# Designing a minibinder against a Bdellovibrio outer membrane protein

The target was an outer membrane protein beta-barrel domain-containing protein from Bdellovibrio.

Target sequence: MKKFIGTLAMAIGFSCAAQASYVSYDLSGSAGSRDGESYSEIHLGLNYFPVNWFNWRNSIFTQFGSQINTVYGLDTAGLFNYEMYNSSRTLGIELYAGPGLRFASENSNAAFGVAGITFGLGGLRIGGGVQQFQYFEDRKDKNDFTLNKSETQYFITLSGGGSF

Starting binder sequence: HHHDEEEVAELEEELKNLKKLRDFLAIIAIALAEAAKYFIDKARNGEPVSKGAFRITVDTFHIVLYMYTEVNKQYEEVKRRLQ

This is the structural model for those sequences.
Amino acid sequence: MKKFIGTLAMAIGFSCAAQASYVSYDLSGSAGSRDGESYSEIHLGLNYFPVNWFNWRNSIFTQFGSQINTVYGLDTAGLFNYEMYNSSRTLGIELYAGPGLRFASENSNAAFGVAGITFGLGGLRIGGGVQQFQYFEDRKDKNDFTLNKSETQYFITLSGGGSF
Amino acid sequence: HHHDEEEVAELEEELKNLKKLRDFLAIIAIALAEAAKYFIDKARNGEPVSKGAFRITVDTFHIVLYMYTEVNKQYEEVKRRLQ
């Protein structure tokens, strides 16, 4: 009993010391292709890392493009996260992937999966990735044509932010 | 067995992290070069090539090479301090 409690206490202490939780925020812009058509998004995001390899990301966003009605909404995602940075955190990379949910106008409620990479350069992060959406409802473009319920987005991002 | 040992351990950990980052950036650079070659080969064969995808590949390659160079400078500086 005491040996198990001591081992558990060391595991908890090690986890706290090695993987302390934190919160960060960012403002990001992204642009890309959605089933072959251009789009852009702007996100204001909060990242909660209960451990250094998992990010519960919540963001409010707007999506716009020449062929689509403007969308406003909220994304919430659980992202597995791996980063490599120098000690000053001025140069590094981040890999992330995970599922999420979108709650948005224009019938744009969806489940999604996302995977991406960012390159950290001082206070800026430049990145890109892929996001697969499964929309729950029929959507229409600006010309009243029905959009696909299954949609792949390829994107690039530019972002900046800070930590609490 | 005091302050100096801690400094060496910190520098050795930093060296390990810088080497890991540098080596991974090199792998990314090689993959981007291969992707760029793929687009060039498609264009040479008369196949359609996304102009945006090619530009992103080349621009990202340039960024990754810059990052590789800067990380390697830091790696060599830490290595020198440990000698």

Every structure here, and every gain, loss or tie in binding, was computed rather than measured.

## The binder's two helices

The first trial put arginine in place of the binder's Lys20, tyrosine in place of Leu21 and histidine in place of Tyr66. This form was predicted to grip the target far less tightly, so the starting design remained the reference, the design to beat. On the first helix, Leu21 had nestled against the target's Met84, Tyr85, Gly92 and Ile93, while Lys20 grazed Tyr82 and Met84. On the second, Tyr66 had met the target's Leu121. The variant could not be placed reliably, and no single mutation could be blamed.

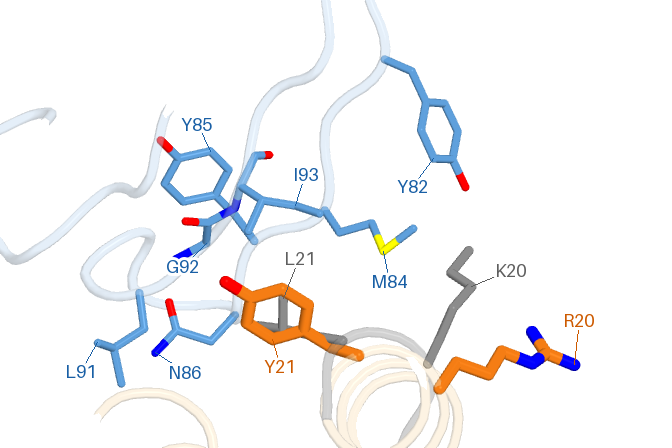
Tyrosine in place of Leu21 and arginine in place of Lys20, overlaid on the earlier pose, with old side chains gray, new ones orange and target residues, including Met84, Tyr85 and Ile93, blue. Here and below, any dashes link polar atoms that lie close in one sampled model; the description keeps to bonds found in a majority of the models.

The next mutation was isoleucine in place of Gly52, and its computed effect was a tighter hold. This became the reference. Neither residue touched the target steadily, so contacts did not explain the gain. Replacing a flexible glycine may have steadied the second helix.

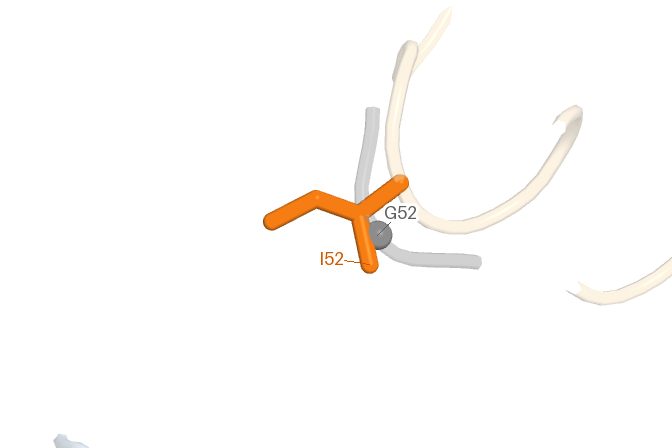
Isoleucine in place of Gly52, with no target residue close enough to draw.

With aspartate in place of Glu6, isoleucine in place of Thr60 and arginine in place of Gln74, the predicted grip was far looser than before. Glu6 had made no lasting contact, Thr60 had brushed the target's Phe119, and Gln74 had hydrogen-bonded to Asn86 in a target loop. Losing that bond may have mattered, but the variant gave no dependable structure to check.

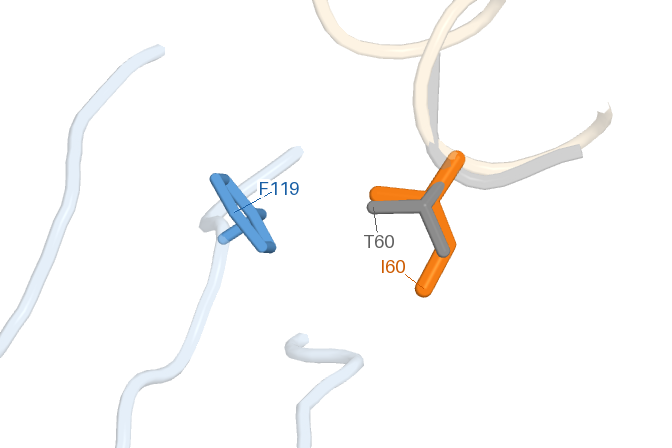
Isoleucine in place of Thr60, overlaid on the earlier pose beside the target's Phe119.

The binder with isoleucine in place of Leu21 was predicted to grip less tightly. Isoleucine still touched the target's Met84 and Tyr85 but no longer reached Gly92 or Ile93. The binder's Leu18 also lost the target's Asn86, although its Asn17 gained a hydrogen bond to the backbone of Tyr85. Isoleucine is as large as leucine but branches nearer the backbone, so shape probably made the difference.

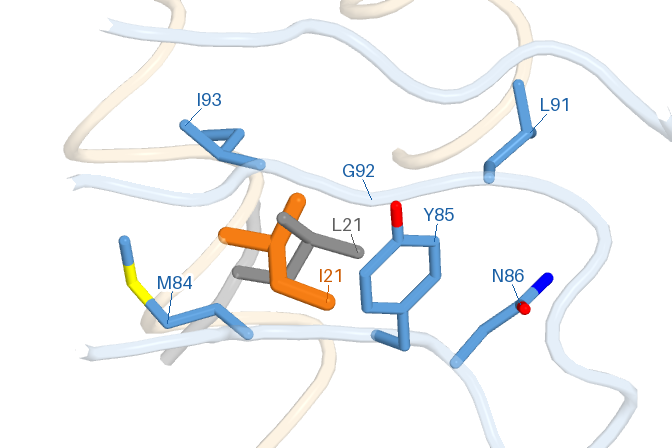
Isoleucine in place of Leu21, near the target's Met84, Tyr85, Gly92 and Ile93.

## Around the target's Phe119

Another trial combined tyrosine in place of Lys20, leucine in place of Val64 and lysine in place of Gln74. The modelled effect was a much looser hold. In the reference, Lys20 skimmed the target's Met84, Val64 rested on its Phe119 and Gln74 bonded to its Asn86. No trustworthy arrangement emerged for the variant, leaving both crowding and a lost hydrogen bond as possible causes.

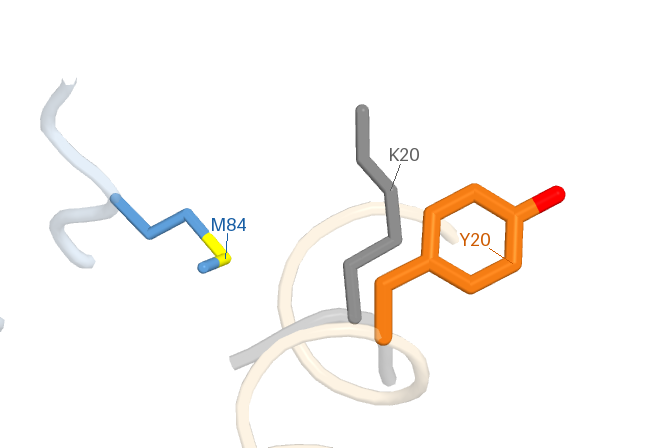
Tyrosine in place of Lys20, overlaid on the earlier pose beside the target's Met84.

With only phenylalanine in place of Val64, the expected grip was far looser than the reference's. Valine had sat on the second helix against the target's Phe119, whereas the variant found no clear docking position. Two aromatic rings can pair well, but this spot probably lacked room for a second one.

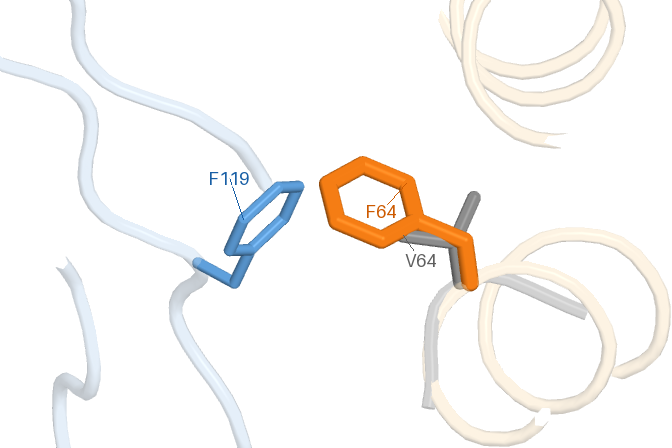
Phenylalanine in place of Val64, overlaid on the earlier pose beside the target's Phe119.

The form with asparagine in place of Glu14, serine in place of Leu21 and leucine in place of Met67 was predicted to grip much less tightly. Glu14 had hydrogen-bonded to the target's Ser87, and Met67 had lain across its Gly92, Phe119 and Leu121. The new contacts could not be established. Small, polar serine seemed a poor substitute for Leu21 beside the target's Met84 and Ile93, though its effect was not isolated.

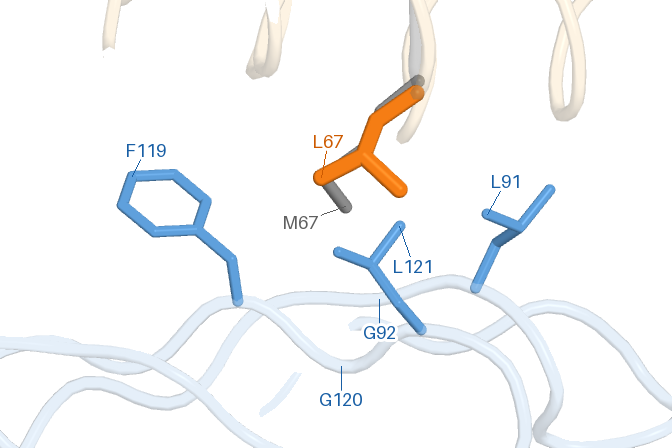
Leucine in place of Met67, overlaid on the earlier pose near the target's Gly92, Phe119 and Leu121.

Next came asparagine in place of Glu14, histidine in place of Leu18 and glutamine in place of Met67. The computed hold was far looser. Besides altering the partner of the target's Ser87, this removed a leucine that had leaned on its Asn86 and put an amide where methionine had met oily strand residues. Any of these could have hurt, and the variant's placement was too uncertain to tell.

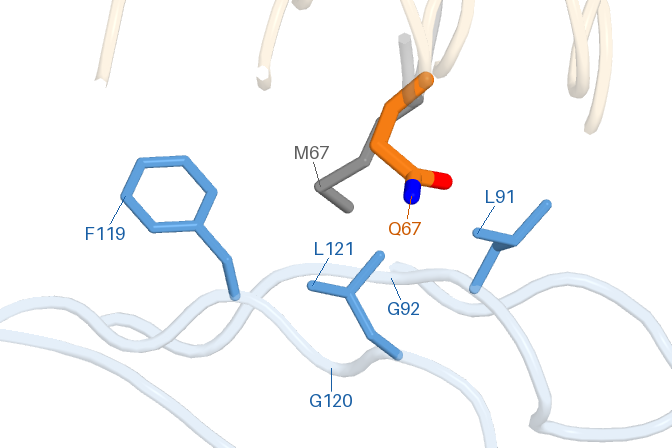
Glutamine in place of Met67, overlaid on the earlier pose near the target's Gly92, Phe119 and Leu121.

With serine in place of Ile28, alanine in place of Ile56 and isoleucine in place of Thr60, the predicted grip was tighter than before, and all three entered the reference. Ser28 kept the contact with the target's Phe119, and Ala56 met its Ile156, which Ile56 had not steadily touched in the previous reference. Where Thr60 had only brushed Phe119, Ile60 settled against both that ring and the target's Ile126. Elsewhere, the binder's Phe24 gained the target's Ile117, and Met67 traded the target's Leu121 for Leu91.

A more hydrophobic residue at position 60 plausibly suited this greasy patch. Still, it could not take sole credit, and it had already appeared in a combination that fared badly.

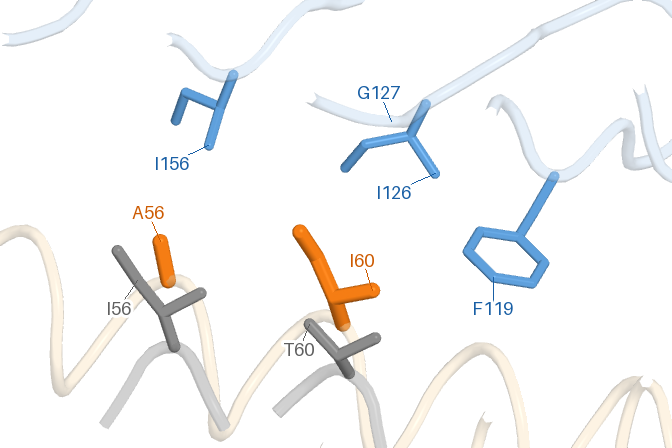
Isoleucine in place of Thr60 and alanine in place of Ile56, with the target's Phe119, Ile126 and Ile156.

## Along the target's Leu91 and Ile93

The binder with methionine in place of Val71 was predicted to grip far less tightly. Valine, on the second helix, had touched the target's Leu91. Methionine kept that contact and reached its Asn86, while the binder's Asn17 gained a hydrogen bond to the backbone of the target's Tyr85. These added contacts did not explain the loss, though a long, flexible chain may have fitted less comfortably than compact valine.

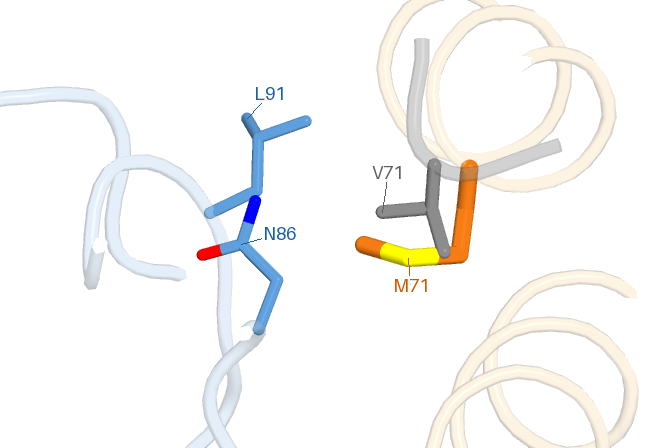
Methionine in place of Val71, beside the target's Asn86 and Leu91.

The following trial put asparagine in place of Phe24, leucine in place of Ala35 and tyrosine in place of Phe54. The modelled hold tightened, and this became the reference. Phe24 had covered the target's Met84, Ile93, Leu95 and Ile117, of which Asn24 kept only Met84. However, the binder's Lys20, Leu21 and Leu25 gained contacts with the target's Met84, Asn86 and Ile93, respectively. Removing the ring perhaps let the first helix settle closer. Positions 35 and 54 had no stable contact before or after, but could have helped indirectly.

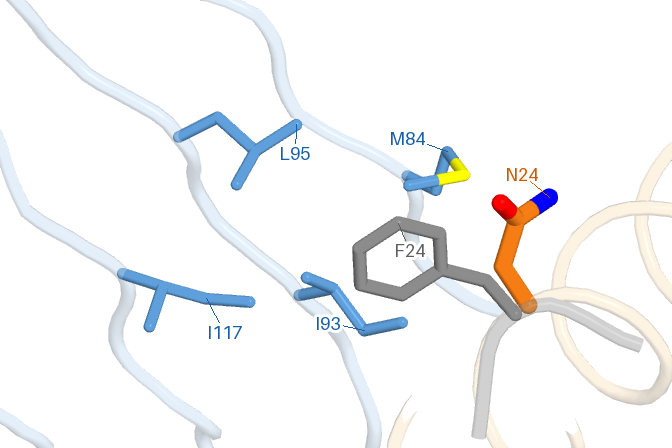
Asparagine in place of Phe24, with the target's Met84, Ile93, Leu95 and Ile117.

With valine in place of Leu25, valine in place of Tyr66 and phenylalanine in place of Gln74, the expected grip was much looser than before. Leu25 had bridged the target's Ile93 and Phe119, and Tyr66 had rested on its Leu121. The valines may have fallen short, and phenylalanine could not supply Gln74's hydrogen bond to the target's Asn86, but no reliable complex emerged to support either idea.

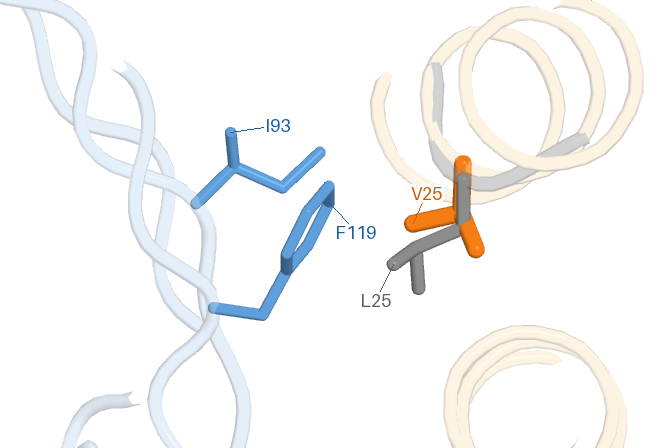
Valine in place of Leu25, overlaid on the earlier pose beside the target's Ile93 and Phe119.

## The target strand carrying Phe119 and Leu121

The form with phenylalanine in place of Tyr66 was predicted to grip about as tightly, and the reference kept its tyrosine. Both rings lay against the target's Leu121, suggesting that the hydroxyl added little.

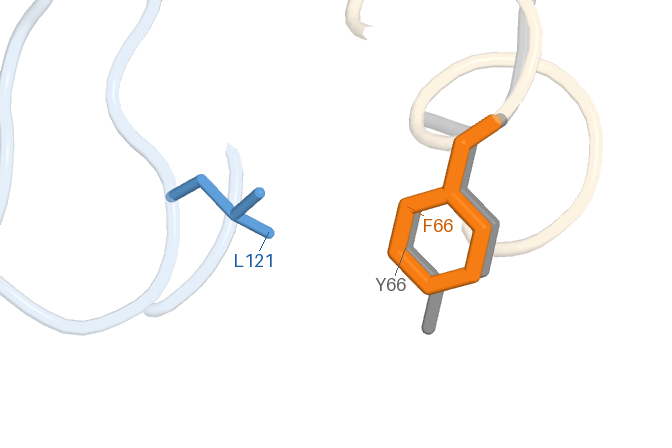
Phenylalanine in place of Tyr66, beside the target's Leu121.

Then came glutamate in place of Leu25, and the computed effect was a far looser hold. Glutamate still touched the target's Ile93 but lost its Phe119. Burying a charge beside these nonpolar side chains was probably costly.

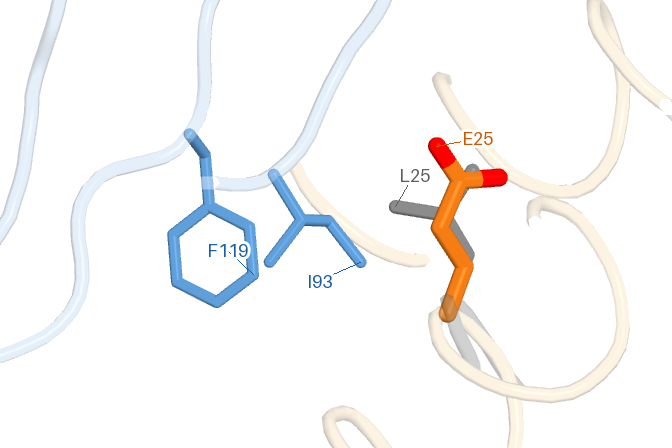
Glutamate in place of Leu25, beside the target's Ile93 and Phe119.

With valine in place of Glu14, threonine in place of Ile60 and leucine in place of Val71, the predicted grip was far looser than before. These mutations removed the side chain bonded to the target's Ser87, returned a polar group to the site facing its Phe119 and Ile126, and added bulk by its Leu91. Without a credible bound structure or separate trials, their effects could not be untangled.

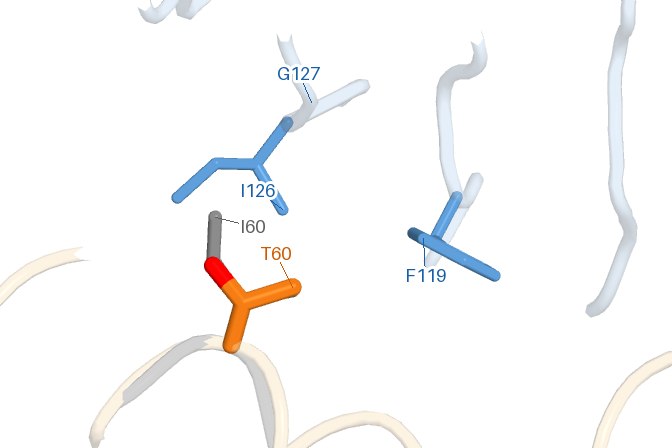
Threonine in place of Ile60, overlaid on the earlier pose near the target's Phe119 and Ile126.

## The interface as a whole

The best design carried Asn24, Ser28, Leu35, Ile52, Tyr54, Ala56 and Ile60. It was predicted to bind far more tightly than the starting design, with a confidently modelled interface.

Final binder sequence: HHHDEEEVAELEEELKNLKKLRDNLAISAIALAELAKYFIDKARNGEPVSKIAYRATVDIFHIVLYMYTEVNKQYEEVKRRLQ

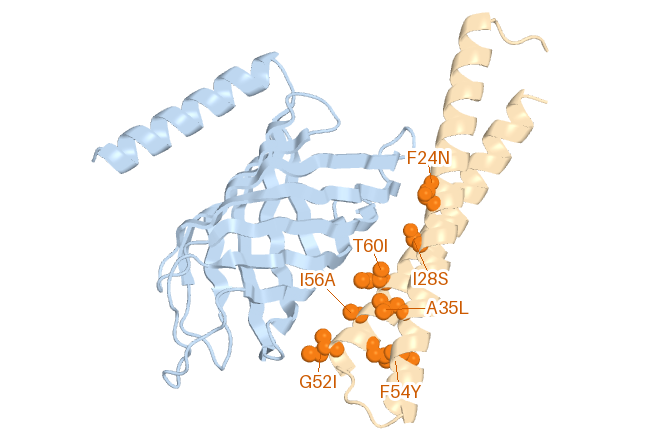
The final complex, with the target pale blue, the binder pale orange and side chains that differ from the start as orange spheres.

The predictions favored well-fitted hydrophobic side chains against the target's strands. On the binder's first helix, that meant leucine at 21 against the target's Met84, Tyr85, Gly92 and Ile93, and leucine at 25 spanning Ile93 and Phe119. On the second, it meant isoleucines at 60 and 63 by the target's Ile126, compact valines at 64 and 71 against Phe119 and Leu91, methionine at 67 between them, and tyrosine or phenylalanine at 66 beside Leu121. The binder's Glu14 and Gln74 supplied hydrogen bonds to the target's loop residues Ser87 and Asn86, though neither was tested alone. Smaller residues at 24, 28 and 56 were accepted within favorable combinations.

The predictions argued against extra bulk at binder positions 64 and 71, a negative charge at 25, and branching close to the backbone at 21.